A nanobody against the aromatic face of a cold-shock protein

A lone tryptophan lies on the β-sheet of the target, a cold-shock protein from Streptomycetaceae. With three phenylalanines it forms an aromatic surface edged by charged residues, of the kind this family uses to hold single-stranded nucleic acids. The binder is a nanobody of 126 residues. All structures and effects described here come from computation rather than experiment.

The target sequence is: MSYDNKAEGQVKWFNSEKGFGFIAQDSEPDKPLPDVFVHYSAIIVEPGKYRELVDGQRVRFLITRGQKGLQAEEVEPLSKPVQGAHHRH

The starting binder is: EVQLVESGGGLVQPGGSLRLSCAASGRTSSIKIMAWFRQAPGQEREFVAGIRLSDGSTLYADSVRGRFTNSRDNSKNTLYLQMNSLRAEDTAVYYCAATKYDFDLSFNFIEPYDYWGQGTLVTVSS

In silico complex, binder last:
Amino acid sequence: MSYDNKAEGQVKWFNSEKGFGFIAQDSEPDKPLPDVFVHYSAIIVEPGKYRELVDGQRVRFLITRGQKGLQAEEVEPLSKPVQGAHHRH
Amino acid sequence: EVQLVESGGGLVQPGGSLRLSCAASGRTSSIKIMAWFRQAPGQEREFVAGIRLSDGSTLYADSVRGRFTNSRDNSKNTLYLQMNSLRAEDTAVYYCAATKYDFDLSFNFIEPYDYWGQGTLVTVSS
Repeated sequence: MSYDNKAEGQVKWFNSEKGFGFIAQDSEPDKPLPDVFVHYSAIIVEPGKYRELVDGQRVRFLITRGQKGLQAEEVEPLSKPVQGAHHRH
Repeated sequence: EVQLVESGGGLVQPGGSLRLSCAASGRTSSIKIMAWFRQAPGQEREFVAGIRLSDGSTLYADSVRGRFTNSRDNSKNTLYLQMNSLRAEDTAVYYCAATKYDFDLSFNFIEPYDYWGQGTLVTVSS
């Protein structure tokens, strides 16, 4: 796989207890792109860190289309999580 | 808590129609998406149709597109599935499902759905 195939976006929400969430892809206003499902197992993390994301986190990822739809793979966080992001209302 | 109760299943001939209903009760204001799944004997539960409550957008499985119509009565918290031109392969137990998680309906992942009805049997047979 090449770097040219990677997408970028922001985590729309991620449920750490259940291990899944959705990413809003970056898009032009006149070319909207669909949300992409992310399972915790697809998240690239440093050794010893939990495979989790926080709402609003910038990510880079590969998109695969399976029978269930678009799914993210090789999800690379581009920003560090903001402390307490899961407690926002 | 959210409770979902399906109704309207039964025996129908190929080419016939049925309308399924799913009545939602309890803390229904937390629901963001409602959907129908179905399960035939020996198969995994599969997505049939969904509706996103925030914008009314819908998604249909390719196998039912053009034959099934998902709709909702907001005043009754009821989801409907109008099934037309029924085929033998539509035979299954149909489940109503709901989730508190919001996402656009471009896929059929089952993981977000936390609330499920007991199911209603649809049999398409001559």

Numbering is sequential along each chain and follows no antibody scheme. Residues numbered above 100 belong to the binder, and all others named here to the target. The starting binder meets the site mainly through its third complementarity-determining region, CDR3. Each variant is made from, and compared with, the parent sequence, meaning the best design up to that point.

The first variant changes Phe103, which rests on the target's Phe22, to Asp. This mutation is expected to weaken binding. The variant cannot be placed reliably on the target, but a small, charged carboxylate is presumably a poor substitute for a ring against an aromatic surface.

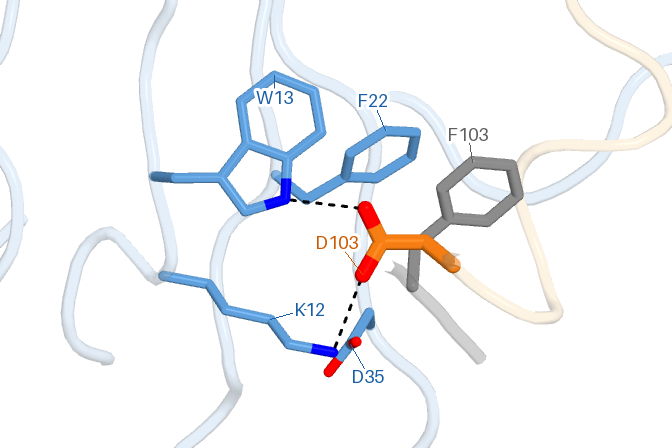
Phe103 to Asp, with the old side chain in gray, the new one in orange, and target residues Lys12, Trp13, Phe22 and Asp35 in blue. The close-ups each come from a single predicted structure, whose polar contacts are dashed; a bond that most other predictions lack is treated as absent in the text.

Phe109 to Tyr adds a hydroxyl to a ring that touches Phe37 and the target segment from Lys68 through Gln71. The variant's predicted affinity is about the same. Tyrosine gives up Leu70 and Gln71 but hydrogen-bonds to the Gly69 backbone, and these changes may offset each other.

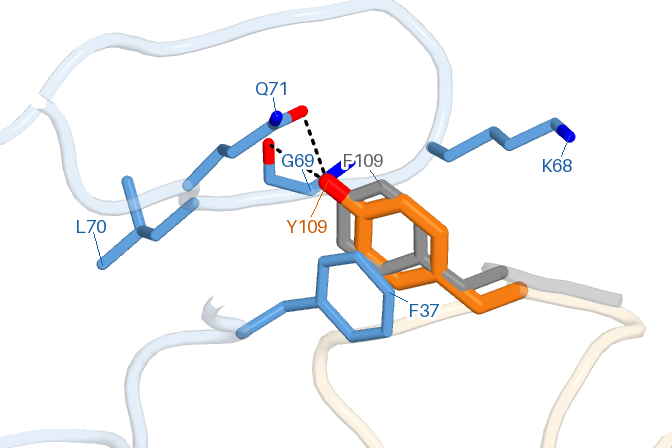
Phe109 to Tyr beside target Phe37 and Lys68 through Gln71.

Glu111 lies against the target's Phe20 and Phe37. If it is mutated to Leu, the binder is predicted to bind less strongly. No dependable model of the complex emerges. Although leucine might seem a natural partner for two rings, the result suggests that glutamate's charge or shape matters here.

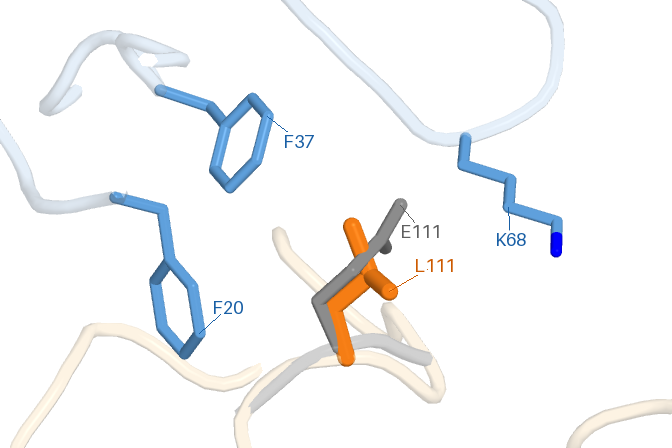
Glu111 to Leu near target Phe20, Phe37 and Lys68.

Phe109 to Ser removes the ring that meets Phe37 and Lys68 through Gln71. Bearing this mutation, the binder holds the target with essentially unchanged computed strength. Serine touches only Lys68. Elsewhere, Phe107 replaces Glu111 against Phe37, Asp102 gains a salt bridge to Lys12, and Asp104 loses both a hydrogen bond and a close like-charge approach to Asp35. Such rearrangement may compensate for the missing ring.

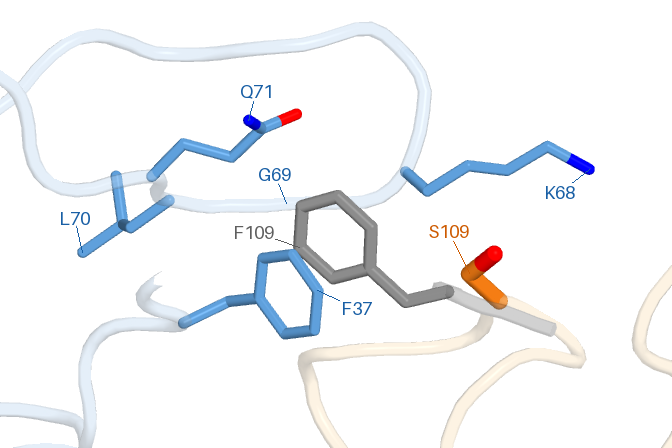
Phe109 to Ser beside target Phe37 and Lys68 through Gln71.

Ser106 to Val alters a residue that only grazes the target's Pro34, Asp35 and Gly69. Introduced into the parent sequence, it does not appreciably alter predicted binding. Valine just brushes Pro34, while Phe107 gains contact with Asp35. In this arrangement, position 106 seems to contribute little.

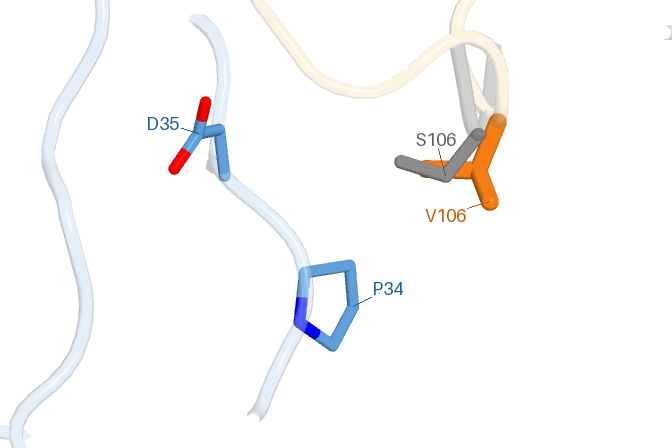
Ser106 to Val near target Pro34 and Asp35.

Tyr101 to Arg replaces a ring that contacts Trp13, Asn15 and Phe20 and hydrogen-bonds to Asn15. It yields a binder modelled to grip the target about as firmly as the parent sequence does. Arginine retains only Trp13, which suggests that tyrosine's other contacts are dispensable.

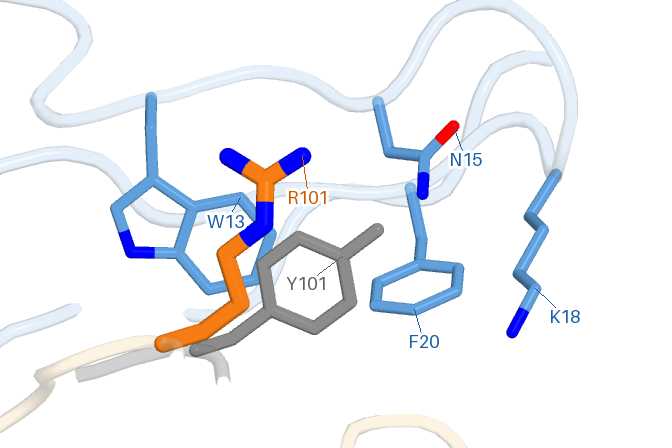
Tyr101 to Arg among target Trp13, Asn15, Lys18 and Phe20.

Asp104 touches Pro34 and Asp35 and forms backbone-mediated hydrogen bonds with the latter, bringing two negative charges close together. Asp104 to Thr is expected to improve binding. Threonine keeps the hydrogen bonds without the charge, so relief of repulsion is a likely cause. The loop also shifts: Phe103 gains Trp13 and Asp35, and Leu105 reaches Pro34, while losses include the backbone bond between Asn108 and Lys68. This variant becomes the parent sequence.

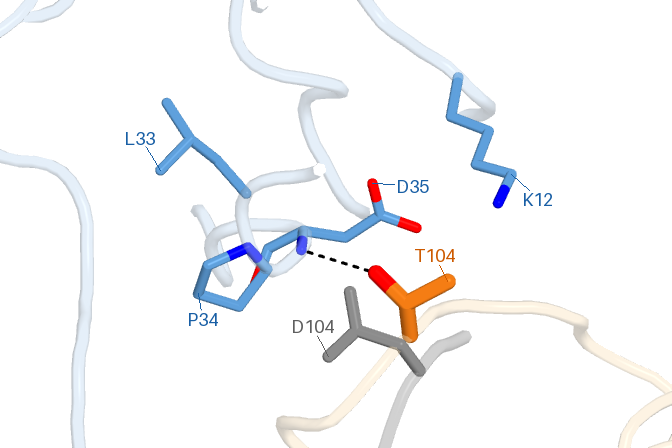
Asp104 to Thr near target Lys12, Leu33, Pro34 and Asp35.

Ser106 now lies against Phe22 and hydrogen-bonds to the Asp35 backbone. With Ser106 to Phe, computed affinity for the target falls sharply. The bound arrangement is uncertain, but phenylalanine has no hydroxyl to offer and is probably too large for a position that earlier accepted valine.

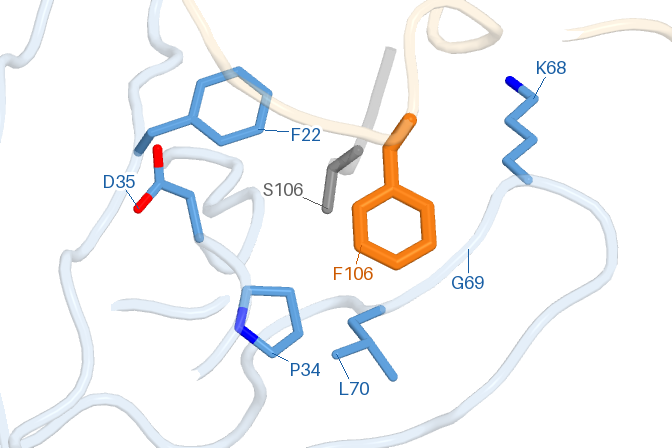
Ser106 to Phe among target Phe22, Pro34, Asp35 and Lys68 through Leu70.

The next variant pairs Phe103 to Ser with Ser106 to Thr. In the parent sequence, Phe103 contacts Trp13, Phe22 and Asp35, and Ser106 shares the latter two. Edited in this way, the binder is predicted to bind far less strongly, and it finds no well-defined position. Loss of the ring is a plausible cause, given the earlier aspartate result, but the two effects cannot be separated.

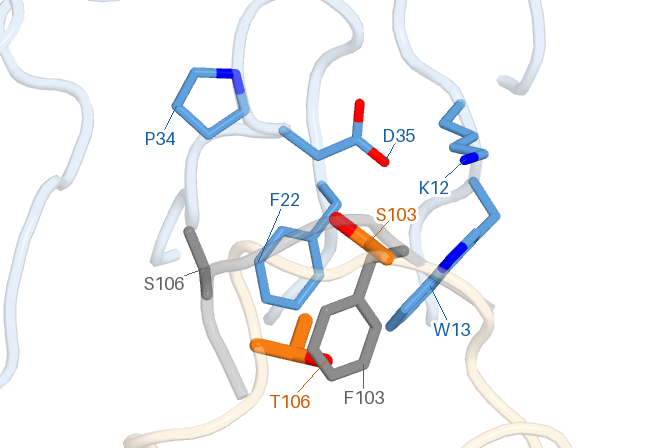
Phe103 to Ser and Ser106 to Thr, overlaid near target Lys12, Trp13, Phe22, Pro34 and Asp35.

Phe107 to Tyr and Ile110 to Pro together change two residues that have no consistent target contact in the parent sequence. Bearing both, the binder is predicted to bind more strongly. Tyr107 meets Lys68, Thr104 settles against Asp35, and Asn108 recovers its backbone bond to Lys68, although positions 103, 105 and 106 lose some packing. Pro110 makes no lasting contact and may instead stiffen the loop. Neither mutation can be credited alone, and both are carried forward.

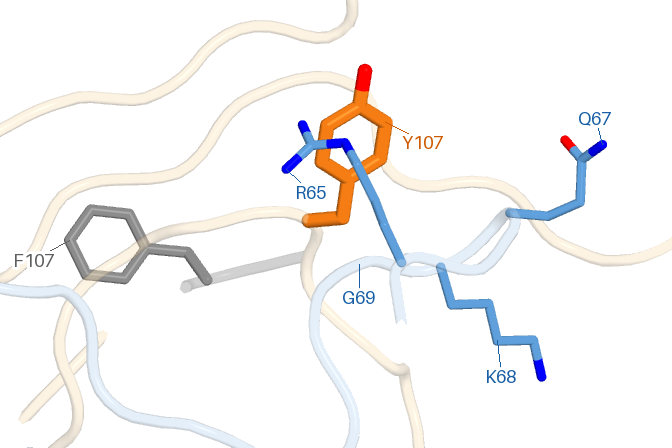
Phe107 to Tyr, overlaid near target Arg65, Gln67, Lys68 and Gly69.

Phe109 to Glu replaces a ring that by now touches only Lys68. Placed in the parent sequence, the mutation boosts modelled binding. Glutamate still lies against Lys68, while Ser106 gains Leu70 and Tyr107 gains Gln71. A negative charge may suit the nearby lysine, although no salt bridge appears, and the benefit could equally come from the neighbours settling. Glu109 joins the parent sequence.

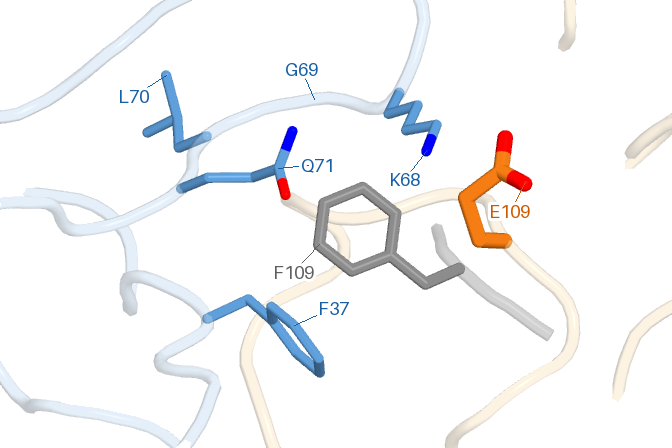
Phe109 to Glu beside target Phe37 and Lys68 through Gln71.

Pro112 sits on the target's Phe22. Pro112 to Ile yields a binder expected to grip the target much less firmly. Its contacts cannot be assigned with confidence. Since isoleucine is also hydrophobic, proline's compact ring or its restraint on the backbone is probably what counts.

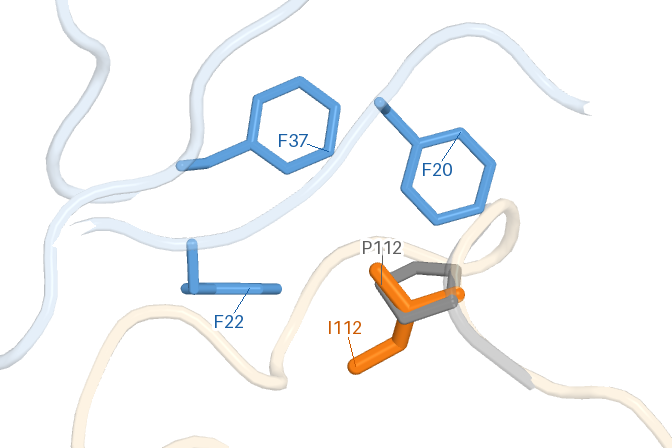
Pro112 to Ile, overlaid near target Phe20, Phe22 and Phe37.

Another variant combines Tyr107 to Trp with Pro112 to Tyr. Tyr107 now spans Phe22, Phe37, Lys68 and Gln71, and Pro112 adjoins Phe22. The pair is expected to weaken binding greatly, and no trustworthy complex results. Losing proline might suffice, as the isoleucine variant suggests, though two enlarged side chains could also crowd Phe22. The effect of tryptophan alone is unknown.

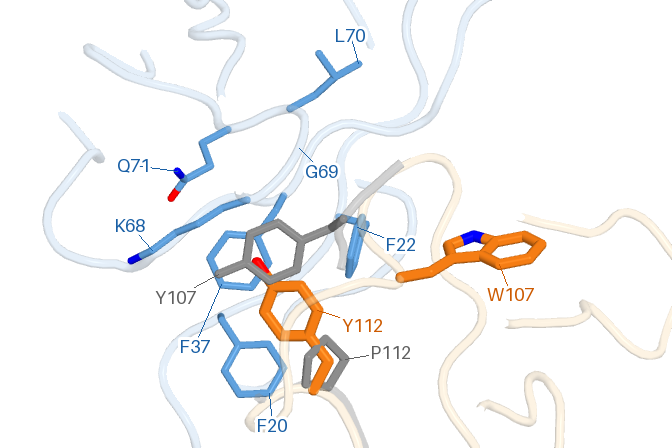
Tyr107 to Trp and Pro112 to Tyr, overlaid near target Phe20, Phe22, Phe37 and Lys68 through Gln71.

Tyr101 to Ile changes a residue that currently touches Trp13 and hydrogen-bonds to Asn15. The variant's predicted affinity decreases. Isoleucine contacts Trp13 and Phe22, but neighbouring Asp102 loses a salt bridge with Lys12, and its backbone hydrogen bond moves from Trp13 to Lys12. Because arginine was tolerated without the Asn15 bond, disturbance of the backbone by the β-branched isoleucine seems the likelier explanation.

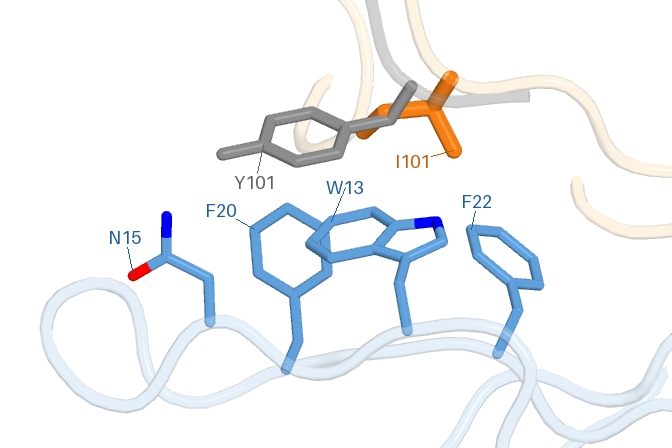
Tyr101 to Ile among target Trp13, Asn15, Phe20 and Phe22.

Phe103 to Leu exchanges the ring resting on Phe22 for an aliphatic side chain. If the binder carries this mutation, it is computed to bind far less strongly. No reliable structure shows why, but together with the other replacements at 103, the result suggests a need for a flat aromatic ring that hydrophobicity alone does not meet.

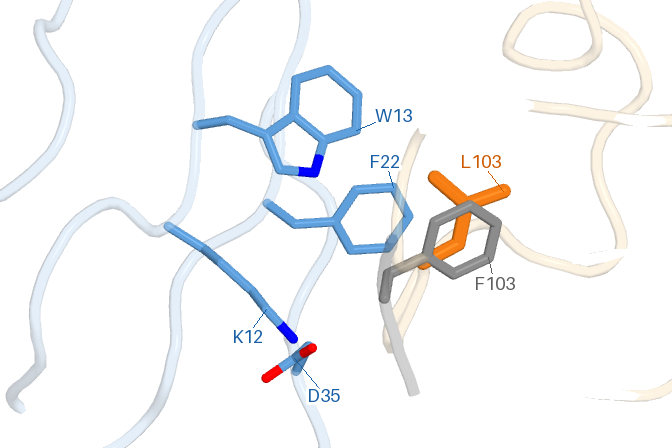
Phe103 to Leu, overlaid near target Lys12, Trp13, Phe22 and Asp35.

Tyr101 to Asn is combined with Glu109 to Gly, replacing the tyrosine that meets Trp13 and Asn15 and the glutamate beside Lys68. Bearing these mutations, the binder is predicted to bind the target more strongly. Asn101 stays against Trp13, Gly109 scarcely reaches Lys68, and Glu111 forms a salt bridge with that lysine. Removing one glutamate may free Lys68 to pair with the other, though neither mutation is tested alone. Both are retained.

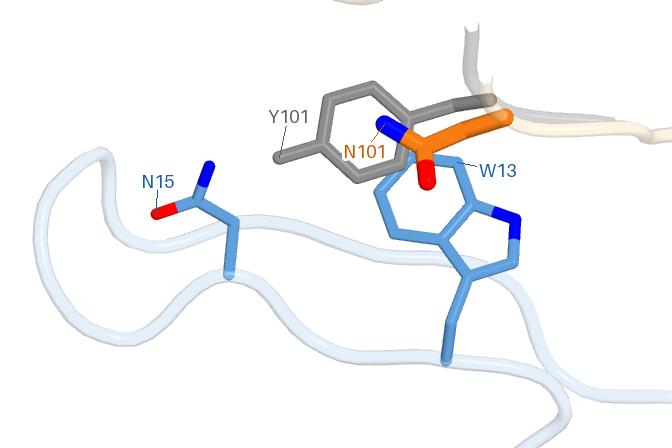
Tyr101 to Asn beside target Trp13 and Asn15.

This last variant is the best design overall, with a confidently modelled interface and far better predicted binding than the starting binder. Its net changes are Tyr101 to Asn, Asp104 to Thr, Phe107 to Tyr, Phe109 to Gly and Ile110 to Pro.

Its sequence is: EVQLVESGGGLVQPGGSLRLSCAASGRTSSIKIMAWFRQAPGQEREFVAGIRLSDGSTLYADSVRGRFTNSRDNSKNTLYLQMNSLRAEDTAVYYCAATKNDFTLSYNGPEPYDYWGQGTLVTVSS

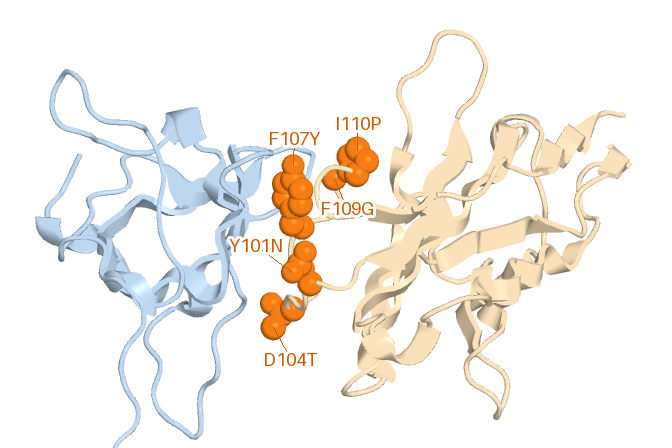
The final complex, with the target in pale blue, the binder in pale orange, and side chains that differ from the start as orange spheres.

The predictions favor a binder that gathers rings around the target's Phe22: phenylalanine at 103, proline at 112 and tyrosine at 107, the last introduced together with Pro110. Polar contacts surround this core. Asp102 and Asn108 make backbone hydrogen bonds to Trp13 and Lys68 respectively, a small serine at 106 bonds to the backbones of Asp35 and Leu70, and a neutral threonine at 104 engages Asp35. The acidic Glu111 and Asp114 pair with the target's Lys68 and Lys18. Position 101 touches Trp13 in every form tried but need not be aromatic, and position 109 needs no ring either. The predictions disfavor a negative charge at 104, a bulky ring at 106, isoleucine at 101, leucine at 111, and every variant tried that gives up Phe103 or Pro112.